Mutating a minibinder against a GCN5-related N-acetyltransferase

The target was a GCN5-related N-acetyltransferase from Thermotogae.

Target sequence: MKQDESRGGENRLLESQRLVLREYGKQDIPTVWEYWNDPDVKRCLMRDVPFPIRKEDEKKWYQELGEKGYRYNFAIERKQDRKYIGGCAILDLSWSNRYGTIAIFLGRDYWSKGYGSEAVKILSRFMFKEMALNRVELVVLAFNRRAIRAYEKAGFVLEGISRDRVFRDGKYCNQYYMSILSNEFSL

Starting binder sequence: SEPDEIIEMVKEMMKNEDFRKFFGLDDDDDPEMKFMLSWFLSIVPSALKNAGLKKDLTNRELMRLLS

Backbone model:
Amino acid sequence: MKQDESRGGENRLLESQRLVLREYGKQDIPTVWEYWNDPDVKRCLMRDVPFPIRKEDEKKWYQELGEKGYRYNFAIERKQDRKYIGGCAILDLSWSNRYGTIAIFLGRDYWSKGYGSEAVKILSRFMFKEMALNRVELVVLAFNRRAIRAYEKAGFVLEGISRDRVFRDGKYCNQYYMSILSNEFSL
Amino acid sequence: SEPDEIIEMVKEMMKNEDFRKFFGLDDDDDPEMKFMLSWFLSIVPSALKNAGLKKDLTNRELMRLLS
């Protein structure tokens, strides 16, 4: 019987053929900034969160982030060369209703290689199998056709559209809501 | 220590003018920037724990360390 060599929180549910989801390390932090500072990456990152506009509410909002925290925040690592290629997280979680909201980003060099769909499948499998959730959901900007296709390949389906929800690059853009249910997930 | 190194690195990043503009740290009222800041700040506790910090930090505790 082979010994389990898992350490640092890695396990078979947090990996695929090419990728592993792992905890962040010191060296990843500057790279997150580098990836996010790319305008094409930034403009694709989106969460529909109504924030208070008043300045006094802004300080309270920062202080309360710790109360809601992103408990499941993973570095996406390519197995072949151990390269950090992006990140993913469970942004919102309802234990009583058994659903979670996710987000993902990849560094621009890793787009269009199937990594996005692969990473989303890993995270969804973990959420269904380890966390016993019934539903995984996300939001995505309608112009982000690449991400939408990656989610469709992972089994997500469109549920709705918030029209003109986001102002980006001088125009109003639609926001898509997509989800997958546990009985629809095949891996 | 490596946790101290991470804190100092992030503090230095937060002084950067482009970083501050990106995350709205100078009173930019862009909700998208606040979302991105929230996500970025949640990465730092994970890295601190990996570096040997024994307790889970809340974002509130992290903000105190970075201030």

Every structure and every effect on binding described here was predicted by computation, not measured.

When Ile6Arg/Asp28Glu was introduced into the starting binder, our initial template, predicted binding became far looser. Binder Ile6 had rested against target Lys26, while binder Asp28, in a loop, had no steady partner. Arginine beside lysine could be repulsive, but the variant had no reliable pose, and neither mutation was tested alone.

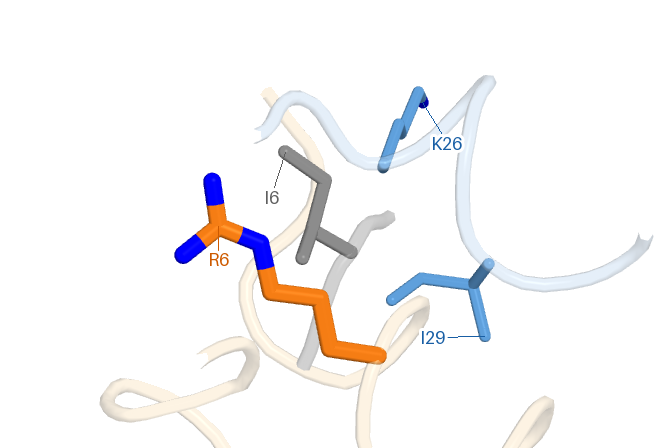
Ile6Arg is shown near target Lys26 and Ile29, with the old side chain gray, the new one orange and target residues blue. Each close-up shows one of several predicted models, with close polar atoms joined by dashes; the text counts only contacts that most of the models share.

For Ile43Gly, the computed effect on binding was strongly unfavorable. Ile43, on the binder's third helix, had nestled against target Tyr24 and Val32, and without it the binder could not be placed with confidence. Glycine probably emptied that hydrophobic spot and may also have loosened the helix.

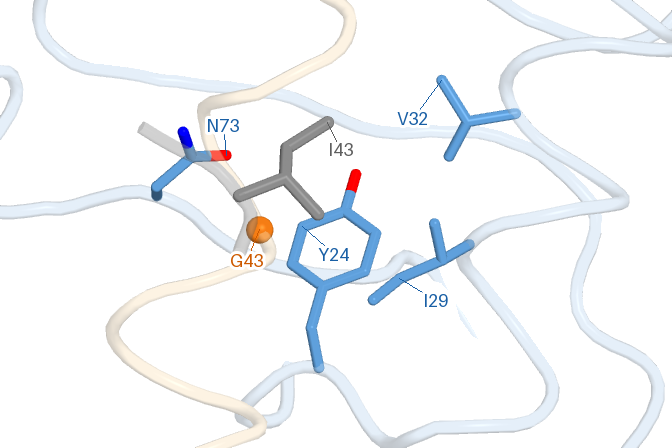
Ile43Gly is laid onto the template's pose beside target Tyr24, Ile29, Val32 and Asn73.

As a result of Phe19Asp, much predicted affinity was lost. Phe19, on the binder's second helix, had leaned on target Trp33; the variant found no dependable pose. A small, charged aspartate prefers water and was presumably a poor cover for a tryptophan ring.

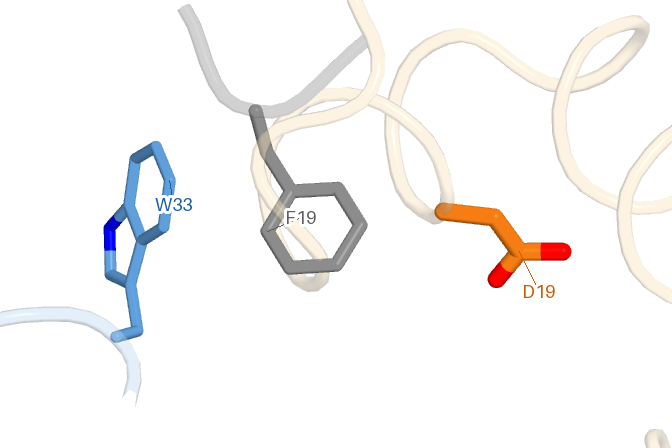
Phe19Asp is laid onto the template's pose beside target Trp33.

When Lys49His was introduced, the modelled complex was far tighter, and this variant became the template. The lysine had made no lasting target contact, whereas histidine hydrogen-bonded to target Glu23 and lay against target Tyr70. Its compact polar ring seemed able to serve both neighbors. Binder Ser46 also gained contact with target Tyr70, and binder Met36 with target Met46.

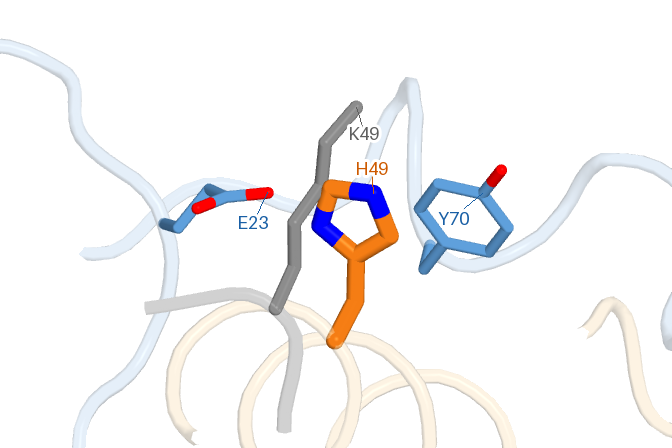
Lys49His is shown with target Glu23 and Tyr70.

With Glu32Arg, we saw looser predicted binding. Binder Glu32 had formed a salt bridge with target Arg168 and packed against target Met46 and Arg47. Arginine merely grazed target Met46 and Phe167. Reversing the charge beside two target arginines was the likely cost, and new contacts elsewhere did not make up for it.

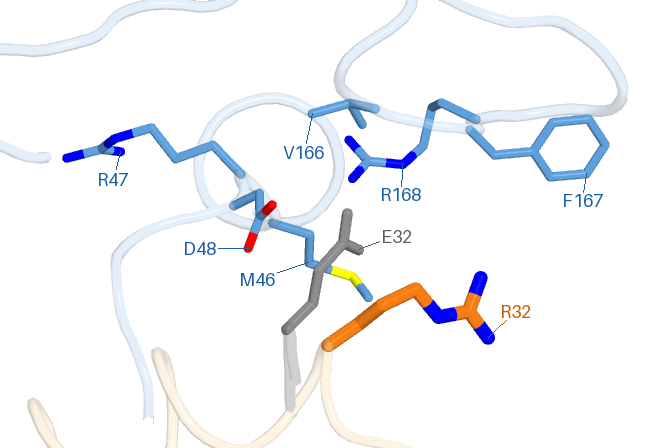
Glu32Arg is shown with target Met46, Arg47, Phe167 and Arg168.

The computed effect of Met36Leu on binding was essentially null, and methionine stayed. Leucine at this third-helix position kept the contacts with target Trp36 and Leu45 but missed target Met46, suggesting that this last contact was dispensable.

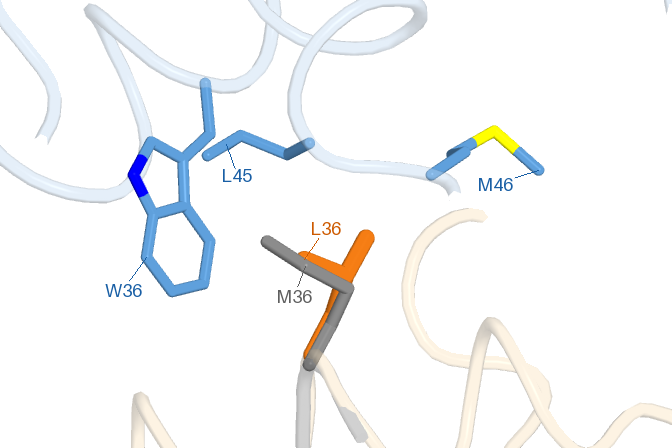
Met36Leu is shown with target Trp36, Leu45 and Met46.

As a result of Phe40Ile/Ala47Val, predicted affinity fell sharply. Binder Phe40 had touched target Ile29 and Trp36, and binder Ala47 target Tyr24 and Ile29. No trustworthy pose remained. Losing the ring, crowding the alanine's space or adding two beta-branched residues to one helix could each have contributed.

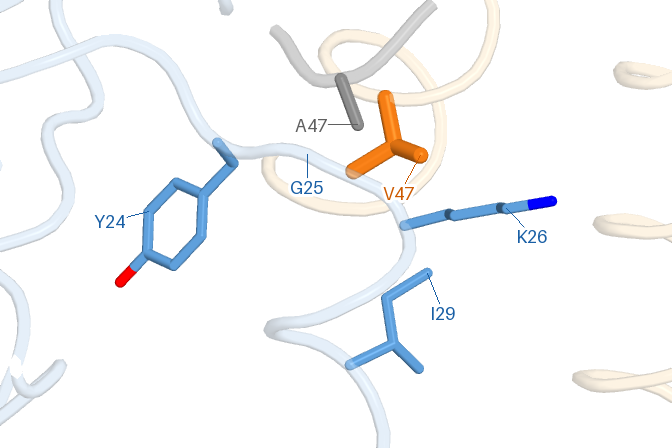
Ala47Val is shown with target Tyr24, Gly25, Lys26 and Ile29.

When Phe35Tyr/Leu41Ala was introduced, the modelled complex was far weaker. Binder Phe35 had sat against target Arg47, Val49 and Leu91; tyrosine met only target Met46 and Arg47, and binder Met36 and Trp39 lost contacts too. The hydroxyl may have suited that greasy patch poorly. Binder position 41 had no steady target contact either way, but its mutation could have affected the fold.

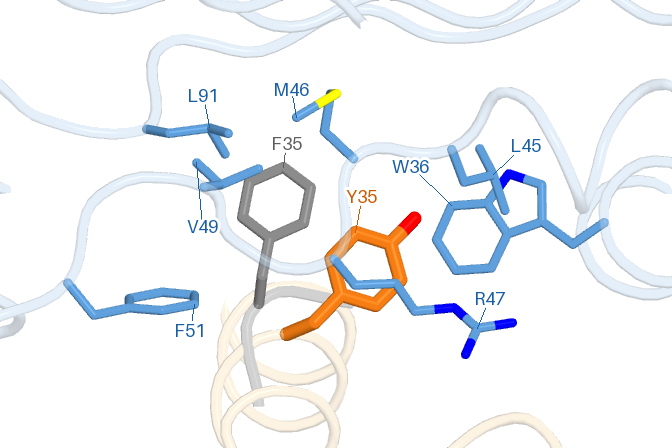
Phe35Tyr is shown with target Met46, Arg47, Val49 and Leu91.

On introducing Ile6Met/Asp56Phe, we saw much looser predicted binding. Methionine kept contact with target Lys26 and added target Ile29, but phenylalanine gave up the hydrogen bond and packing between the binder's loop residue Asp56 and target Tyr70. Binder Ser46 also let go of target Tyr24, and binder His49 of target Tyr70. These losses pointed toward Asp56Phe, although it was never tested alone.

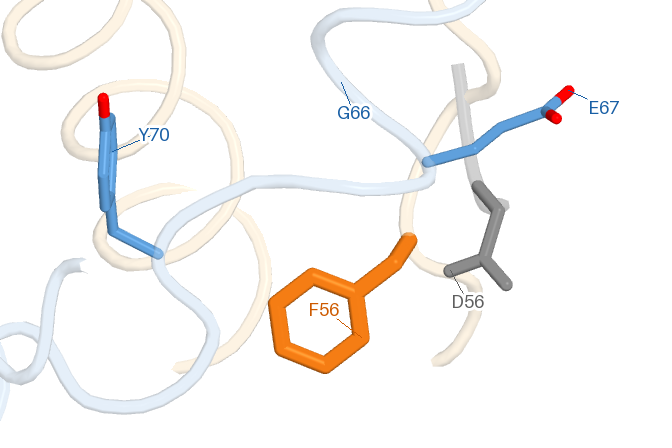
Asp56Phe is shown with target Gly66, Glu67 and Tyr70.

For Met33Lys/Ser46Asn, the computed effect on binding was favorable, and both mutations entered the template. Binder Ser46 had hydrogen-bonded to the backbone of target Tyr24; asparagine's longer amide also reached the backbones of target Tyr70 and Asn73. Binder Trp39 gained a hydrogen bond to target Asn73, and binder Lys34 a salt bridge to target Glu58. Binder position 33 only brushed target Met46 before and after, so asparagine was the likelier, though unproven, contributor.

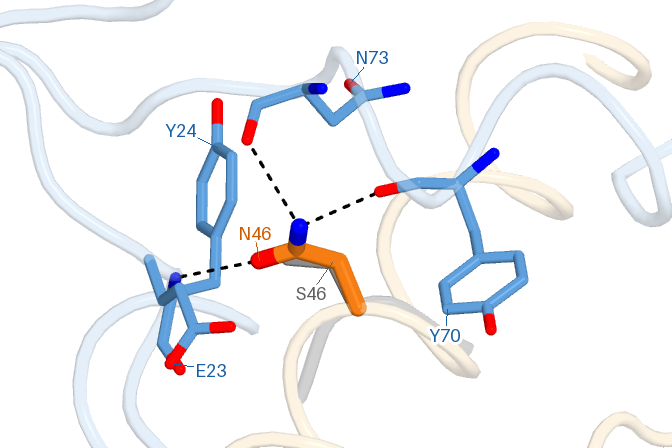
Ser46Asn is shown with target Glu23, Tyr24, Tyr70 and Asn73.

As a result of Val10Arg/Ser42Tyr, a great deal of predicted affinity was lost, and the binder shifted on the target. Its position 10 moved from target Ile29 to Tyr62, and its position 42 exchanged a hydrogen bond to target Asn73 for one to the backbone of target Leu65. Binder Glu5 and Ile6 left target Lys26. One or both larger side chains probably did not fit the earlier arrangement.

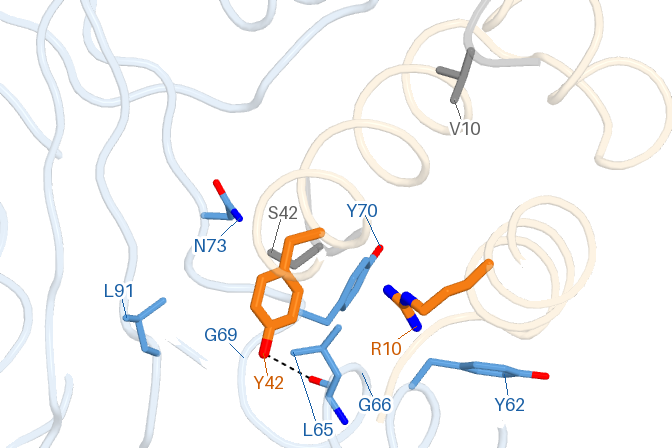
Val10Arg and Ser42Tyr are shown with target Tyr62, Leu65, Tyr70 and Asn73.

When Met36Arg was introduced, the modelled complex was weaker. Arginine kept target Leu45 but lost target Trp36 and Met46, and binder Phe35 and Trp39 shed hydrophobic contacts. Since leucine had given up target Met46 harmlessly, the likelier problems were leaving target Trp36 and bringing charge into a nonpolar cluster.

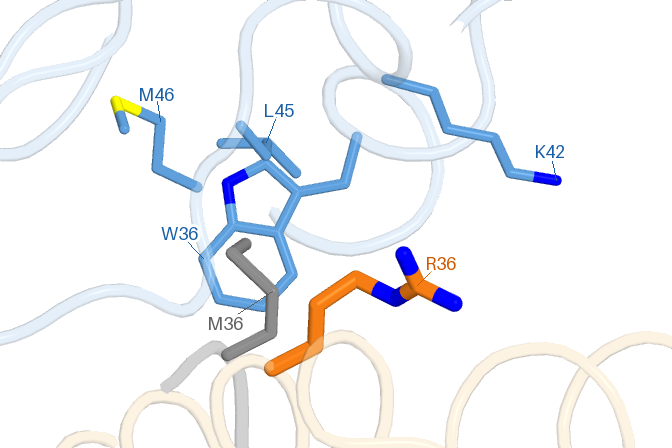
Met36Arg is shown with target Trp36, Lys42, Leu45 and Met46.

With Asp18Val, we saw roughly steady predicted binding, and the template was kept. Aspartate on the binder's second helix had only skimmed target Trp33, whereas valine settled against it, as did binder Met13. The contacts did not explain why this extra packing brought no gain.

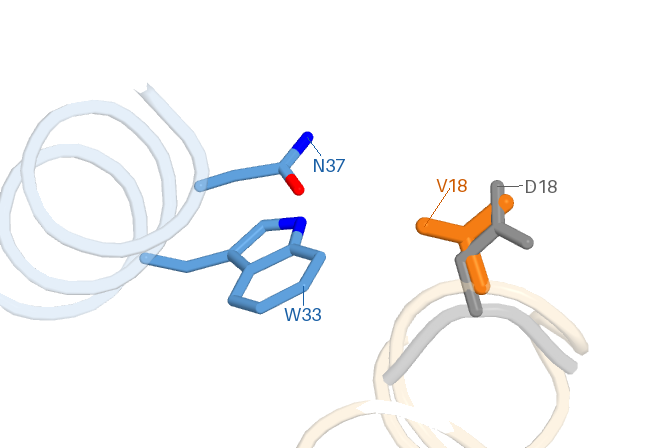
Asp18Val is shown with target Trp33 and Asn37.

The computed effect of Ser42Gly/Pro45Lys on binding was favorable, and both mutations joined the template. Glycine gave up serine's hydrogen bond to target Asn73, while lysine lay against target Tyr70 as proline had. Elsewhere, contacts were both gained and lost, offering no clear explanation. Removing proline may have relaxed the binder's third helix, or glycine may have allowed a closer approach.

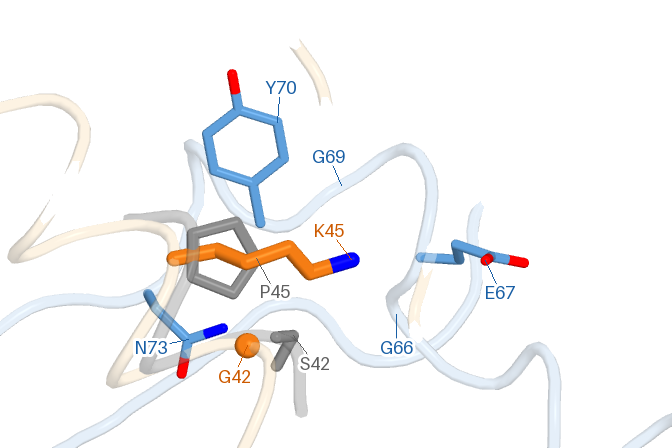
Ser42Gly and Pro45Lys are shown with target Gly69, Tyr70 and Asn73.

As a result of Phe40Tyr, predicted affinity was neither appreciably gained nor lost, and phenylalanine stayed. Tyrosine preserved contacts with target Ile29, Val32 and Trp36, added target Trp33 and hydrogen-bonded to the backbone of target Ile29. Binder His49, however, lost its packing against target Tyr70. The new bond may only have repaid the cost of taking a hydroxyl out of water.

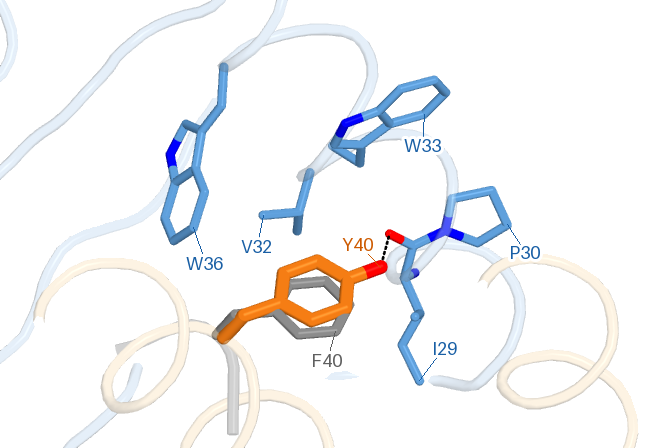
Phe40Tyr is shown with target Ile29, Val32, Trp33 and Trp36.

When Ile6Thr/Phe19Leu was introduced, the modelled complex was about as tight as before, and the template stood. Threonine still met target Lys26, and leucine still covered target Trp33. Set beside Phe19Asp, this suggested that binder position 19 needed a nonpolar side chain, though not necessarily a ring.

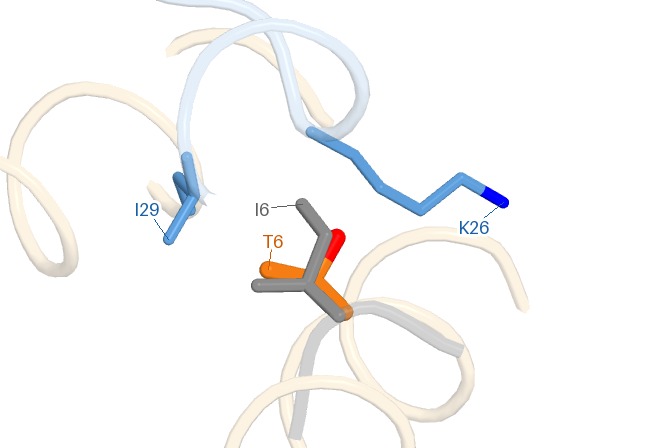
Ile6Thr is shown with target Lys26 and Ile29.

The best design carried Met33Lys/Ser42Gly/Pro45Lys/Ser46Asn/Lys49His. Its interface was modelled with confidence, and its predicted binding was far better than the starting binder's.

Final binder sequence: SEPDEIIEMVKEMMKNEDFRKFFGLDDDDDPEKKFMLSWFLGIVKNALHNAGLKKDLTNRELMRLLS

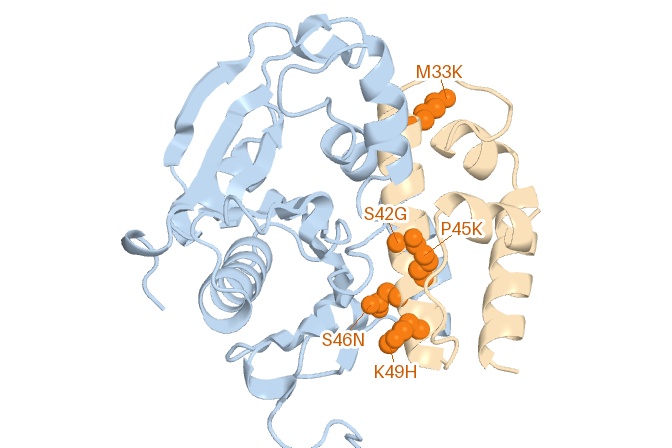
The whole final complex is shown with the target pale blue, the binder pale orange and side chains that differ from the start as orange spheres.

The predictions favored a hydrophobic face on the binder's third helix, with Phe35, Met36, Trp39, Phe40, Ile43 and Ala47 covering a target surface that included Tyr24, Ile29, Val32, Trp36, Leu45 and Leu91. Binder Trp39, never mutated, also reached target Ala89, Ala103, Ile104 and Phe105. On the binder, position 36 accepted methionine or leucine, position 40 phenylalanine or tyrosine, and position 19, over target Trp33, phenylalanine or leucine.

Around that core, the predictions favored matched polar groups on the binder: Glu32 facing target Arg168, His49 and probably Asp56 beside target Tyr70, and probably Asn46 against the target's backbone. Glycine at binder position 42 and lysine at 45 were favored as a pair. The binder changes to avoid were aspartate at 19, arginine at 32 or 36, and stripping the side chain from 43. Paired mutations also cautioned, less certainly, against arginine at 6 or 10, tyrosine at 35 or 42, and beta-branched residues at 40 or 47.